A single histidine sits among the loops and strands that form this binding site on a Clostridiaceae prohead protease. It has hydrophobic neighbors on either side, and just beyond them the chain runs into a glutamate-rich stretch.

The target sequence: MIMREKLKKDLFDKRITDIVANRIYLIHVPEGEECGDIYIEYMFYNKSKTDYSSNRALYRKHYIQIDIFSIGDFTDLENALEEVLQEKGYCDIESVDGFEEKTKLYTLKYRCTYKERLNA

The starting binder, a nanobody: QVQLVETGGGLVQAGGSLRLSCAASGNIDSDYVMGWYRQAPGKQRELVAAITYDGFTGYADSVQGRFTISRDNAKNAVYLQMNSLTPEDTAVYFCNAHERLGPPGYKREFYWGQGTQVTVSS

The two are predicted to dock like this:
């Protein structure tokens, strides 16, 4: 399964979609669509800069950012996301919360990794 | 206000490569996502690739593994390296920039270049 397809599938877990419905977007909310009260964006660090040089790798390490945006409380979503990420095999899970003064949005930025087995 | 100018389009044979460039003028900062969209005749404009200020990316399924987006924040520029081109990649390619975040109910403005034609012959 392509990593992007796997991450999308994992994020569409019921524990998450009960909170954000279908508001789970690759990199950005599409043009013409309004930003909702609570939603998720996910994205990947450009792997081509780091992984081409190893002939000995038994796996490929993917670097992922998953952002929660909310006008208010996101504790239930935070708990759901962490539970899903741990359950689905994501590692090195770290988060930083913040508040964007320009938009008045609370933000929670997760960074994590996933090790894809290359010779399965 | 943001103005975007694309270069690098043209005619190329199937299997070939092209590199598109887009220079932004105006106030592009860390709040902006830059990217490339394309529109074939009779079709709606579709996302090809987008990149954040910090270098995180998203690609359409149809181009994953063949196209690479990159960004030079010092030059306010975004690039699209297109490899293994097929006739289905023929379209006008548009550079795009928009603010990443907006409050609820806010429709973010998408800034567009004039487009550059890419034609892939069989």

Every structure and effect described here was predicted, and none was measured. Numbering runs sequentially along each chain and follows no antibody scheme.

At the start, the nanobody met the target mainly through its CDR2 and CDR3 loops, with help from CDR1 and the framework. A script chose the substitutions, building each mutant on the best design so far.

The first substitution, F56G, removed a CDR2 ring that lay against the target's Met43, Phe44, Tyr45, Gln65 and Arg111. Of the two designs, the mutant was predicted to be the stronger binder, and it was carried forward. Gly56 only grazed the target, while the binder's Thr52 took over contact with target Met43 from CDR3's Arg100. Losing the ring may have let CDR2 settle more comfortably: a residue can touch many neighbors and still be in the way.

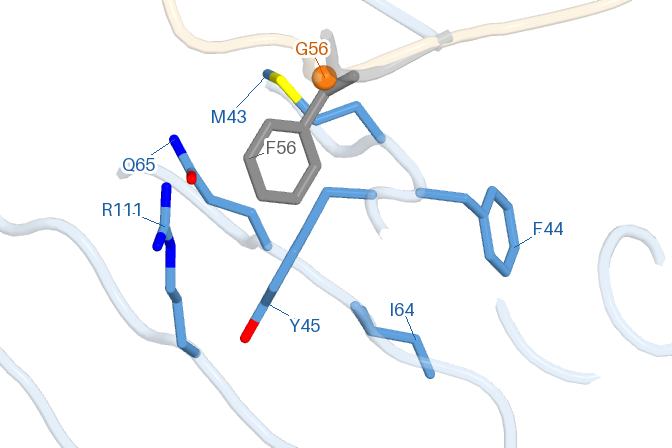
F56G, with the old side chain in gray, the new residue in orange and target residues including Met43, Phe44 and Tyr45 in blue. Throughout, dashed lines are the polar contacts of just the one model drawn; only those that persist from model to model count as bonds in the text.

R108Y changed a CDR3 arginine that rested on the target's Val29 and Cys35 and formed a salt bridge with its Glu41. The mutant was expected to come out far behind the best design so far. No reliable bound structure emerged, but a rigid, neutral ring was probably a poor stand-in for a flexible, positive side chain.

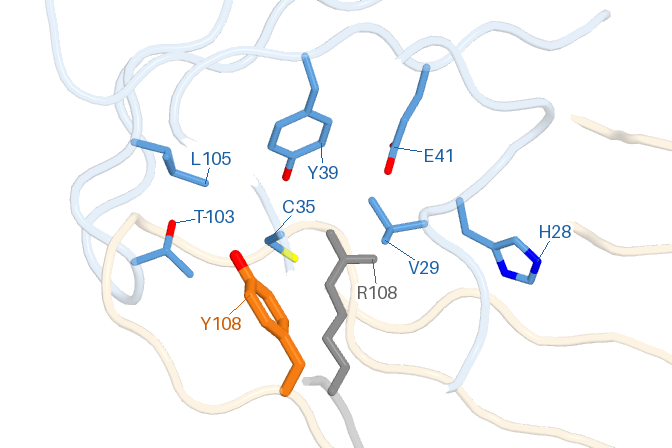
R108Y overlaid on the earlier design's pose, near target Val29, Cys35 and Glu41.

G56V put a branched side chain where the binder's glycine had skimmed target Ile27, Met43, Phe44 and Tyr45. In the model, it made the binder far less sticky. The complex could not be placed with confidence. Perhaps even valine was too bulky, or the loop needed a backbone shape that glycine adopts more easily.

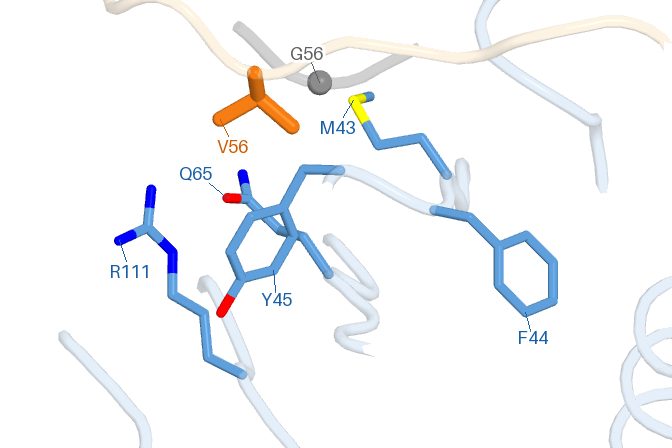
G56V beside target Met43, Phe44 and Tyr45.

R108F again replaced the arginine that met target Val29, Cys35 and Glu41. The short version of the prediction: much worse binding. There was no dependable pose to inspect, though the result suggested that a hydrophobic ring could not make up for arginine's charge and hydrogen bonding.

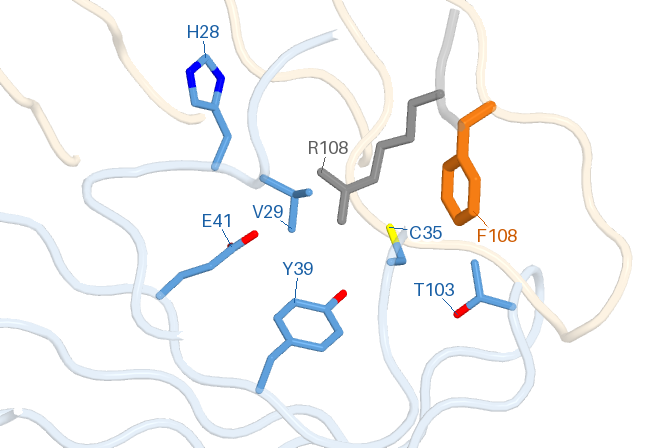
R108F overlaid on the earlier design's pose, near target Val29, Cys35, Tyr39 and Glu41.

G102P altered a CDR3 glycine that brushed the target's Cys35, Thr103 and Leu105. With it applied, predicted binding went down. Pro102 settled against target Cys35, but the binder's Tyr106 lost its backbone hydrogen bond to that cysteine, and Arg108 lost contact with it too. Proline's restricted backbone probably bent the loop away from a better arrangement.

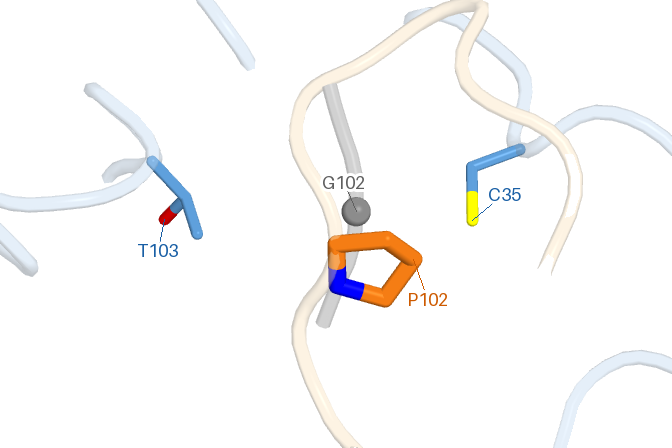
G102P next to target Cys35 and Thr103.

F110P replaced a CDR3 ring that leaned on target Pro30 and Glu31. Set against the best design so far, this was the weaker binder in the calculation. Pro110 reached only Glu31, and the binder's Arg108 slipped off target Cys35. The smaller, stiffer residue seemingly covered less surface and disturbed the nearby loop.

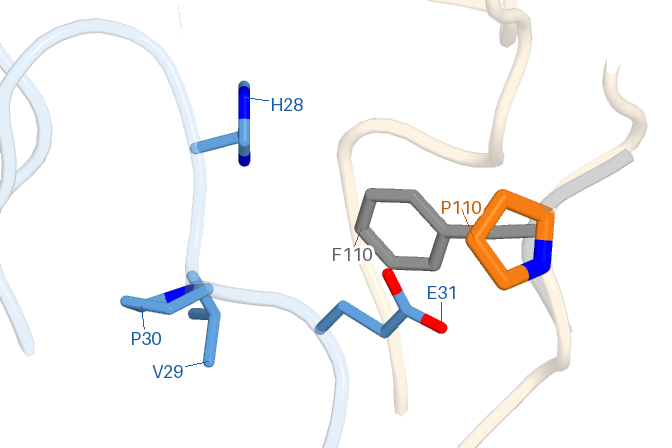
F110P alongside target Pro30 and Glu31.

G55R+K107Y changed both a CDR2 glycine at the edge of target Phe44, Tyr45 and Lys47 and a CDR3 lysine lying on target Gly32 and Glu34. The pair was predicted to finish far behind the best design so far, and gave no trustworthy pose. Adding positive charge near Lys47 or removing it beside the acidic loop could each have hurt, but neither was tried alone.

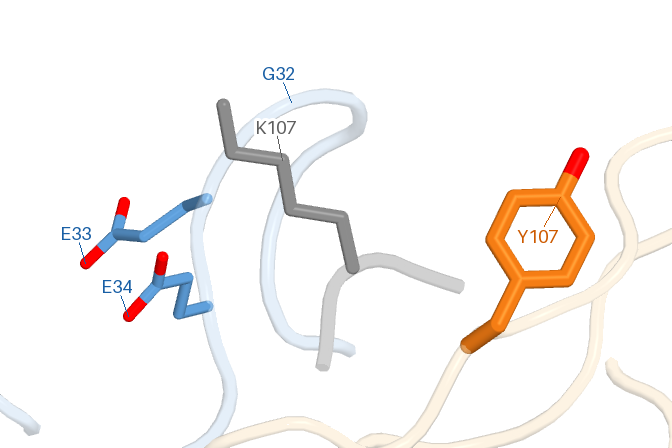
K107Y overlaid on the earlier design's pose, near target Gly32, Glu33 and Glu34.

Y106F took the hydroxyl off a CDR3 tyrosine whose backbone hydrogen-bonded to that of target Cys35. As modelled, the binder was about as sticky as before, and the tyrosine stayed. Phe106 made the same bond, which plausibly explained the tie, since a backbone contact needs no hydroxyl.

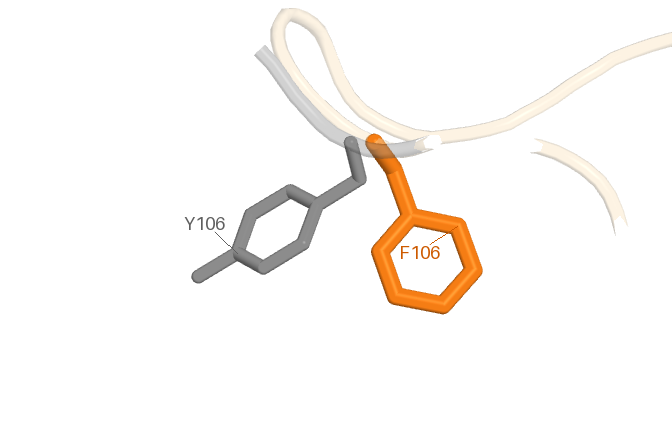
Y106F, with no target residue near enough to be drawn.

G56W+R100E replaced the glycine skirting target Met43 through Tyr45, along with a CDR3 arginine that formed salt bridges with target Glu41 and Asp67 and lay against Phe69. In short, the forecast was much worse binding. No convincing complex formed in the model. Crowding at position 56 and charge repulsion at 100 were both reasonable suspects.

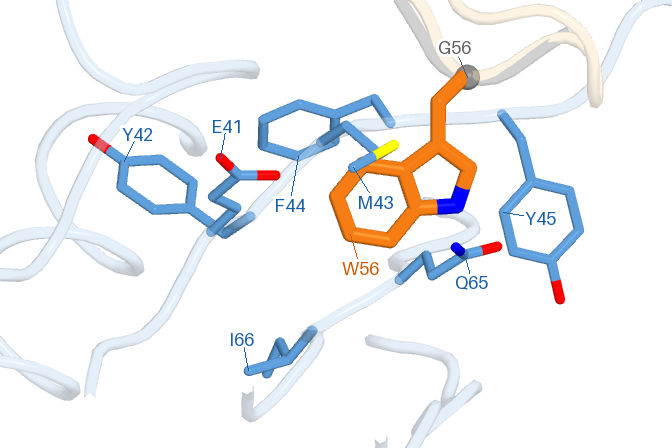
G56W overlaid on the earlier design's pose, near target Met43, Phe44, Tyr45 and Gln65.

A50P+R100Y changed a CDR2 alanine touching target Ile27, plus the arginine paired with target Glu41 and Asp67. Computed binding fell steeply, and the binder's placement became uncertain. Tyrosine could not supply salt bridges, and proline might have distorted the start of CDR2, so the blame could not be assigned.

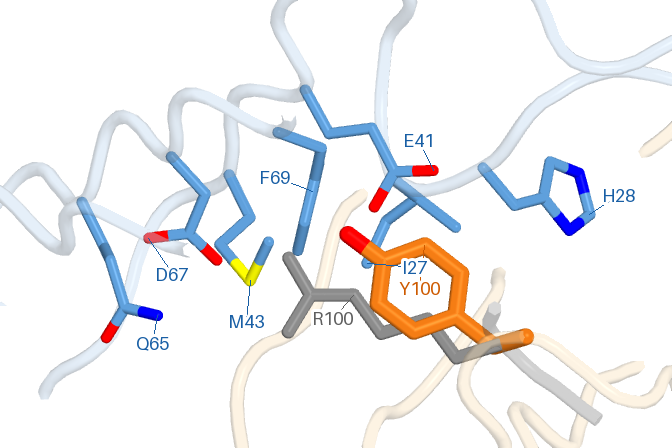
R100Y overlaid on the earlier design's pose, near target Glu41, Asp67 and Phe69.

R100E, on its own, reversed the charge facing target Glu41, Asp67 and Phe69. This mutant was by far the weaker predicted binder. It had no reliable pose, but it showed that this substitution sufficed for a large loss, most likely because it pointed an acid at an already acidic patch.

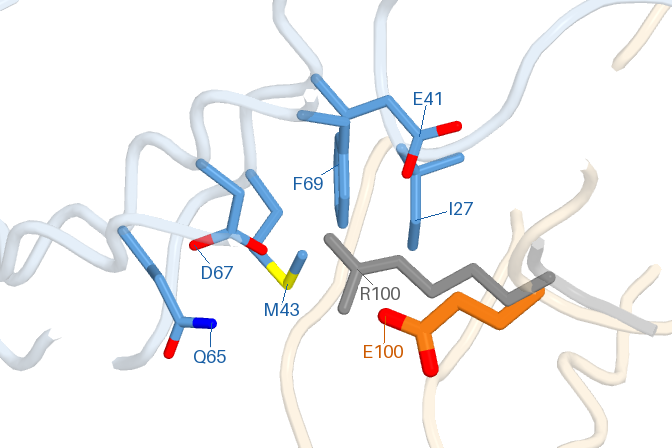
R100E facing target Glu41, Asp67 and Phe69.

G58M added a long side chain to a CDR2 position that had hardly reached target Leu26 and Ile27. It was expected to trail the best design so far. Met58 lay against target Arg4 and Ile27, the binder's Gln64 met target Lys47, and the backbone of its Gly102 hydrogen-bonded to target Tyr39. These added contacts did not explain the decline.

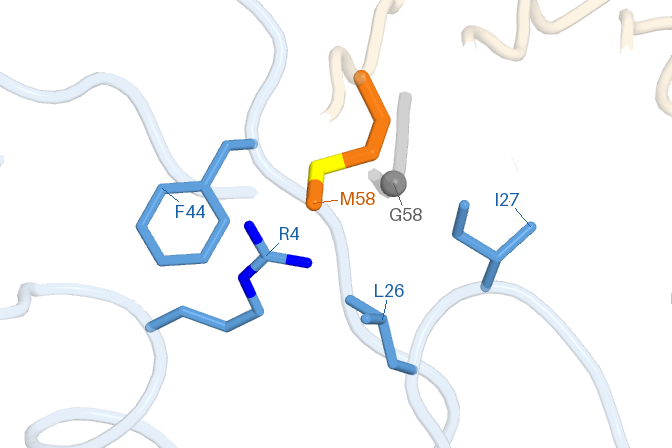
G58M among target Arg4, Leu26, Ile27 and Phe44.

R108E put an acid in place of the arginine that touched target Val29 and Cys35 and paired with Glu41. It left the modelled binder far less sticky, with no credible docking. Repulsion from Glu41 was possible, but since neutral rings had also fared badly here, losing the arginine looked like the common cause.

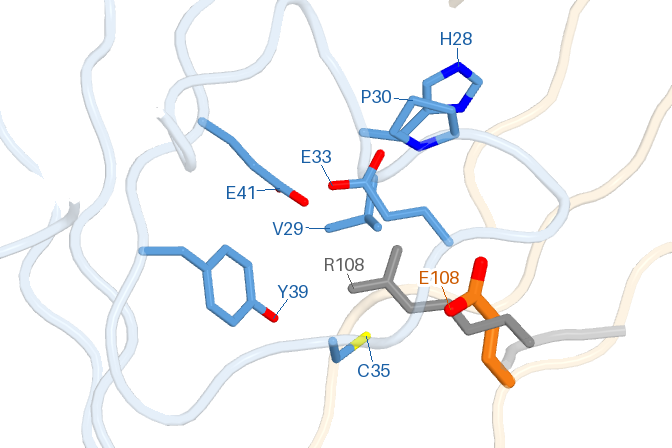
R108E overlaid on the earlier design's pose, near target Val29, Glu33, Cys35 and Glu41.

A50L+G102L enlarged the alanine on target Ile27 and the glycine in light contact with target Cys35, Thr103 and Leu105. The prediction, in brief: worse binding. Leu50 extended its reach to target His28, while Leu102 gained nothing. Target Cys35 lost its backbone hydrogen bonds to the binder's Gly105 and Tyr106, and its contact with Arg108. That echoed G102P and hinted at a displaced CDR3, although Leu50 may have contributed.

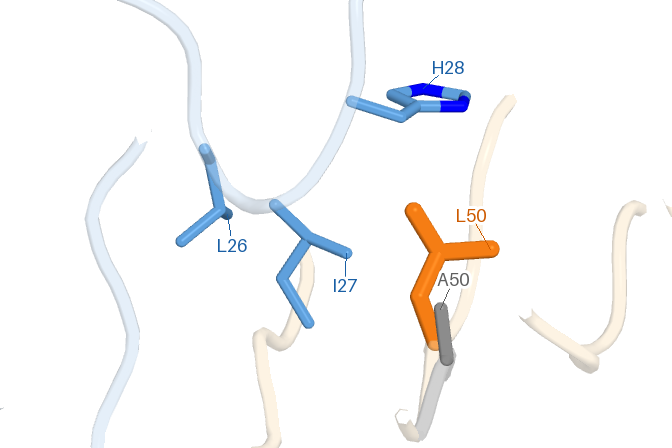
A50L beside target Leu26, Ile27 and His28.

G55Y+F110K replaced the glycine bordering target Phe44, Tyr45 and Lys47 and the ring on target Pro30 and Glu31. With both applied, predicted binding dropped. Tyr55 scarcely engaged the target, and Lys110 formed a salt bridge with Glu31 but left Pro30. Despite some gains elsewhere, CDR3 lost its backbone bonds to target Cys35 and its contact with target Ile71. The new charge pair apparently did not repay the combined disruption.

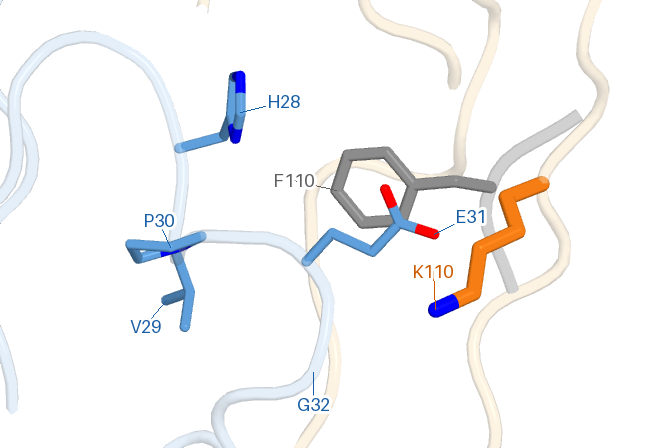
F110K near target Pro30, Glu31 and Gly32.

T57I+G58A changed neighbors in CDR2. Thr57 had hydrogen-bonded to the backbone of target Phe44 through both its backbone and its side chain, and Gly58 had just brushed target Leu26 and Ile27. The mutant was the stronger predicted binder and became the best design so far. Ile57 kept the backbone bond, while Ala58 nestled against Leu26 and Ile27. The binder's Leu47 replaced its Tyr37 as a contact for target His28, and its Gly102 bonded to target Tyr39. A methyl group may have filled a gap too small for methionine, though Ile57 could equally have earned the credit.

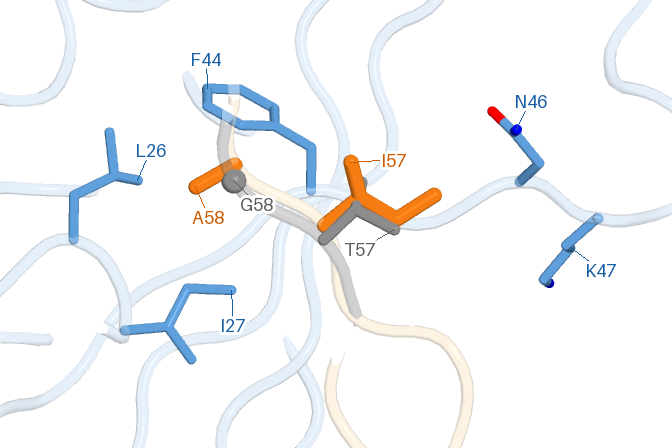
T57I+G58A with target Leu26, Ile27 and Phe44.

P103G removed a CDR3 proline that sat on target Thr103. It was predicted to come out ahead of the best design so far, and was kept. Gly103 made only glancing contact, and the loop's backbone bonds to target Cys35 disappeared. However, the binder's Asp54 and Glu99 gained salt bridges to target Lys109 and Lys102, respectively, and its His98 hydrogen-bonded to target His28 as Leu47 moved off. A more flexible loop may have let these polar groups line up.

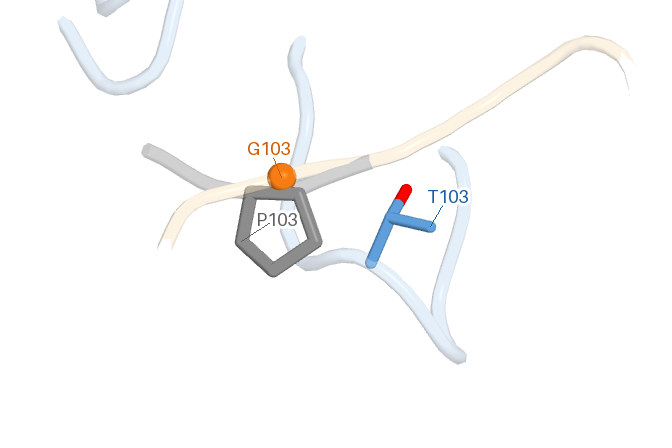
P103G next to target Thr103.

F110R replaced the ring that by now rested only on target Glu31. In the calculation, it made the binder far less sticky. Arg110 kept that contact and added a salt bridge, and the binder's Val33 and Tyr37 picked up contacts too. Its Arg108, though, lost hydrogen bonds to the backbone of target Val29 and Pro30, along with its hold on Cys35. As with proline and lysine here, removing the ring may have unsettled CDR3.

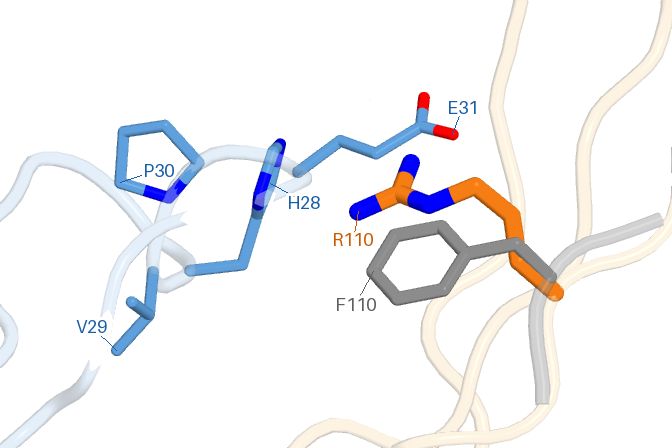
F110R alongside target Val29, Pro30 and Glu31.

The best design overall carried F56G+T57I+G58A+P103G. It was predicted to bind far better than the starting nanobody, with a confidently modelled interface.

Its sequence: QVQLVETGGGLVQAGGSLRLSCAASGNIDSDYVMGWYRQAPGKQRELVAAITYDGGIAYADSVQGRFTISRDNAKNAVYLQMNSLTPEDTAVYFCNAHERLGGPGYKREFYWGQGTQVTVSS

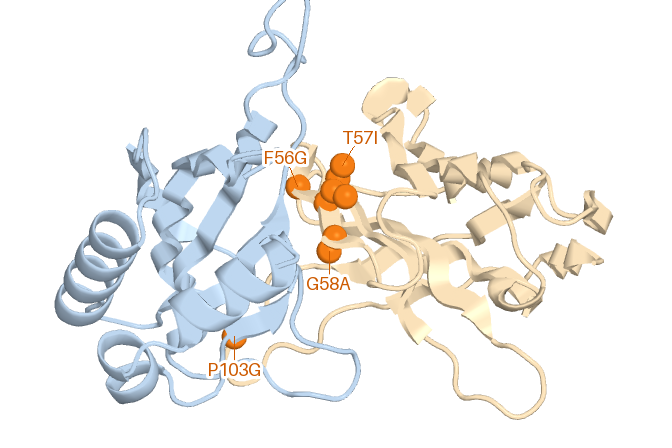
The whole final complex, with the target in pale blue, the binder in pale orange and the side chains changed from the start as orange spheres.

For this target, the predictions favored arginine at binder positions 100 and 108. In the final model, Arg100 paired with the target's Glu41 and Asp67, while Arg108 lay on target Val29 and Cys35 and hydrogen-bonded to the backbone of Val29, Pro30 and Glu33. Around them, the binder's Asp31, Asp54, Asp61 and Glu99 met target lysines and arginines, and its His98 engaged the site's histidine, although those positions were never varied.

In CDR2, the models preferred glycine at 56 and the pairing of Ile57 with a small Ala58, which preserved the backbone bond to target Phe44 and covered Leu26 and Ile27. In CDR3, they preferred glycines at 102 and 103 and phenylalanine at 110, and accepted either tyrosine or phenylalanine at 106.

The predictions argued against bulk at 56, a long side chain at 58, proline at 102 or 110, and giving up either key arginine. Larger residues at 50 and 55 remained suspect, having appeared only in losing double mutants. Trading Phe110 for a positive charge was also disfavored: both mutants that gained a salt bridge to target Glu31 that way lost contacts elsewhere in CDR3 and were predicted to bind less well.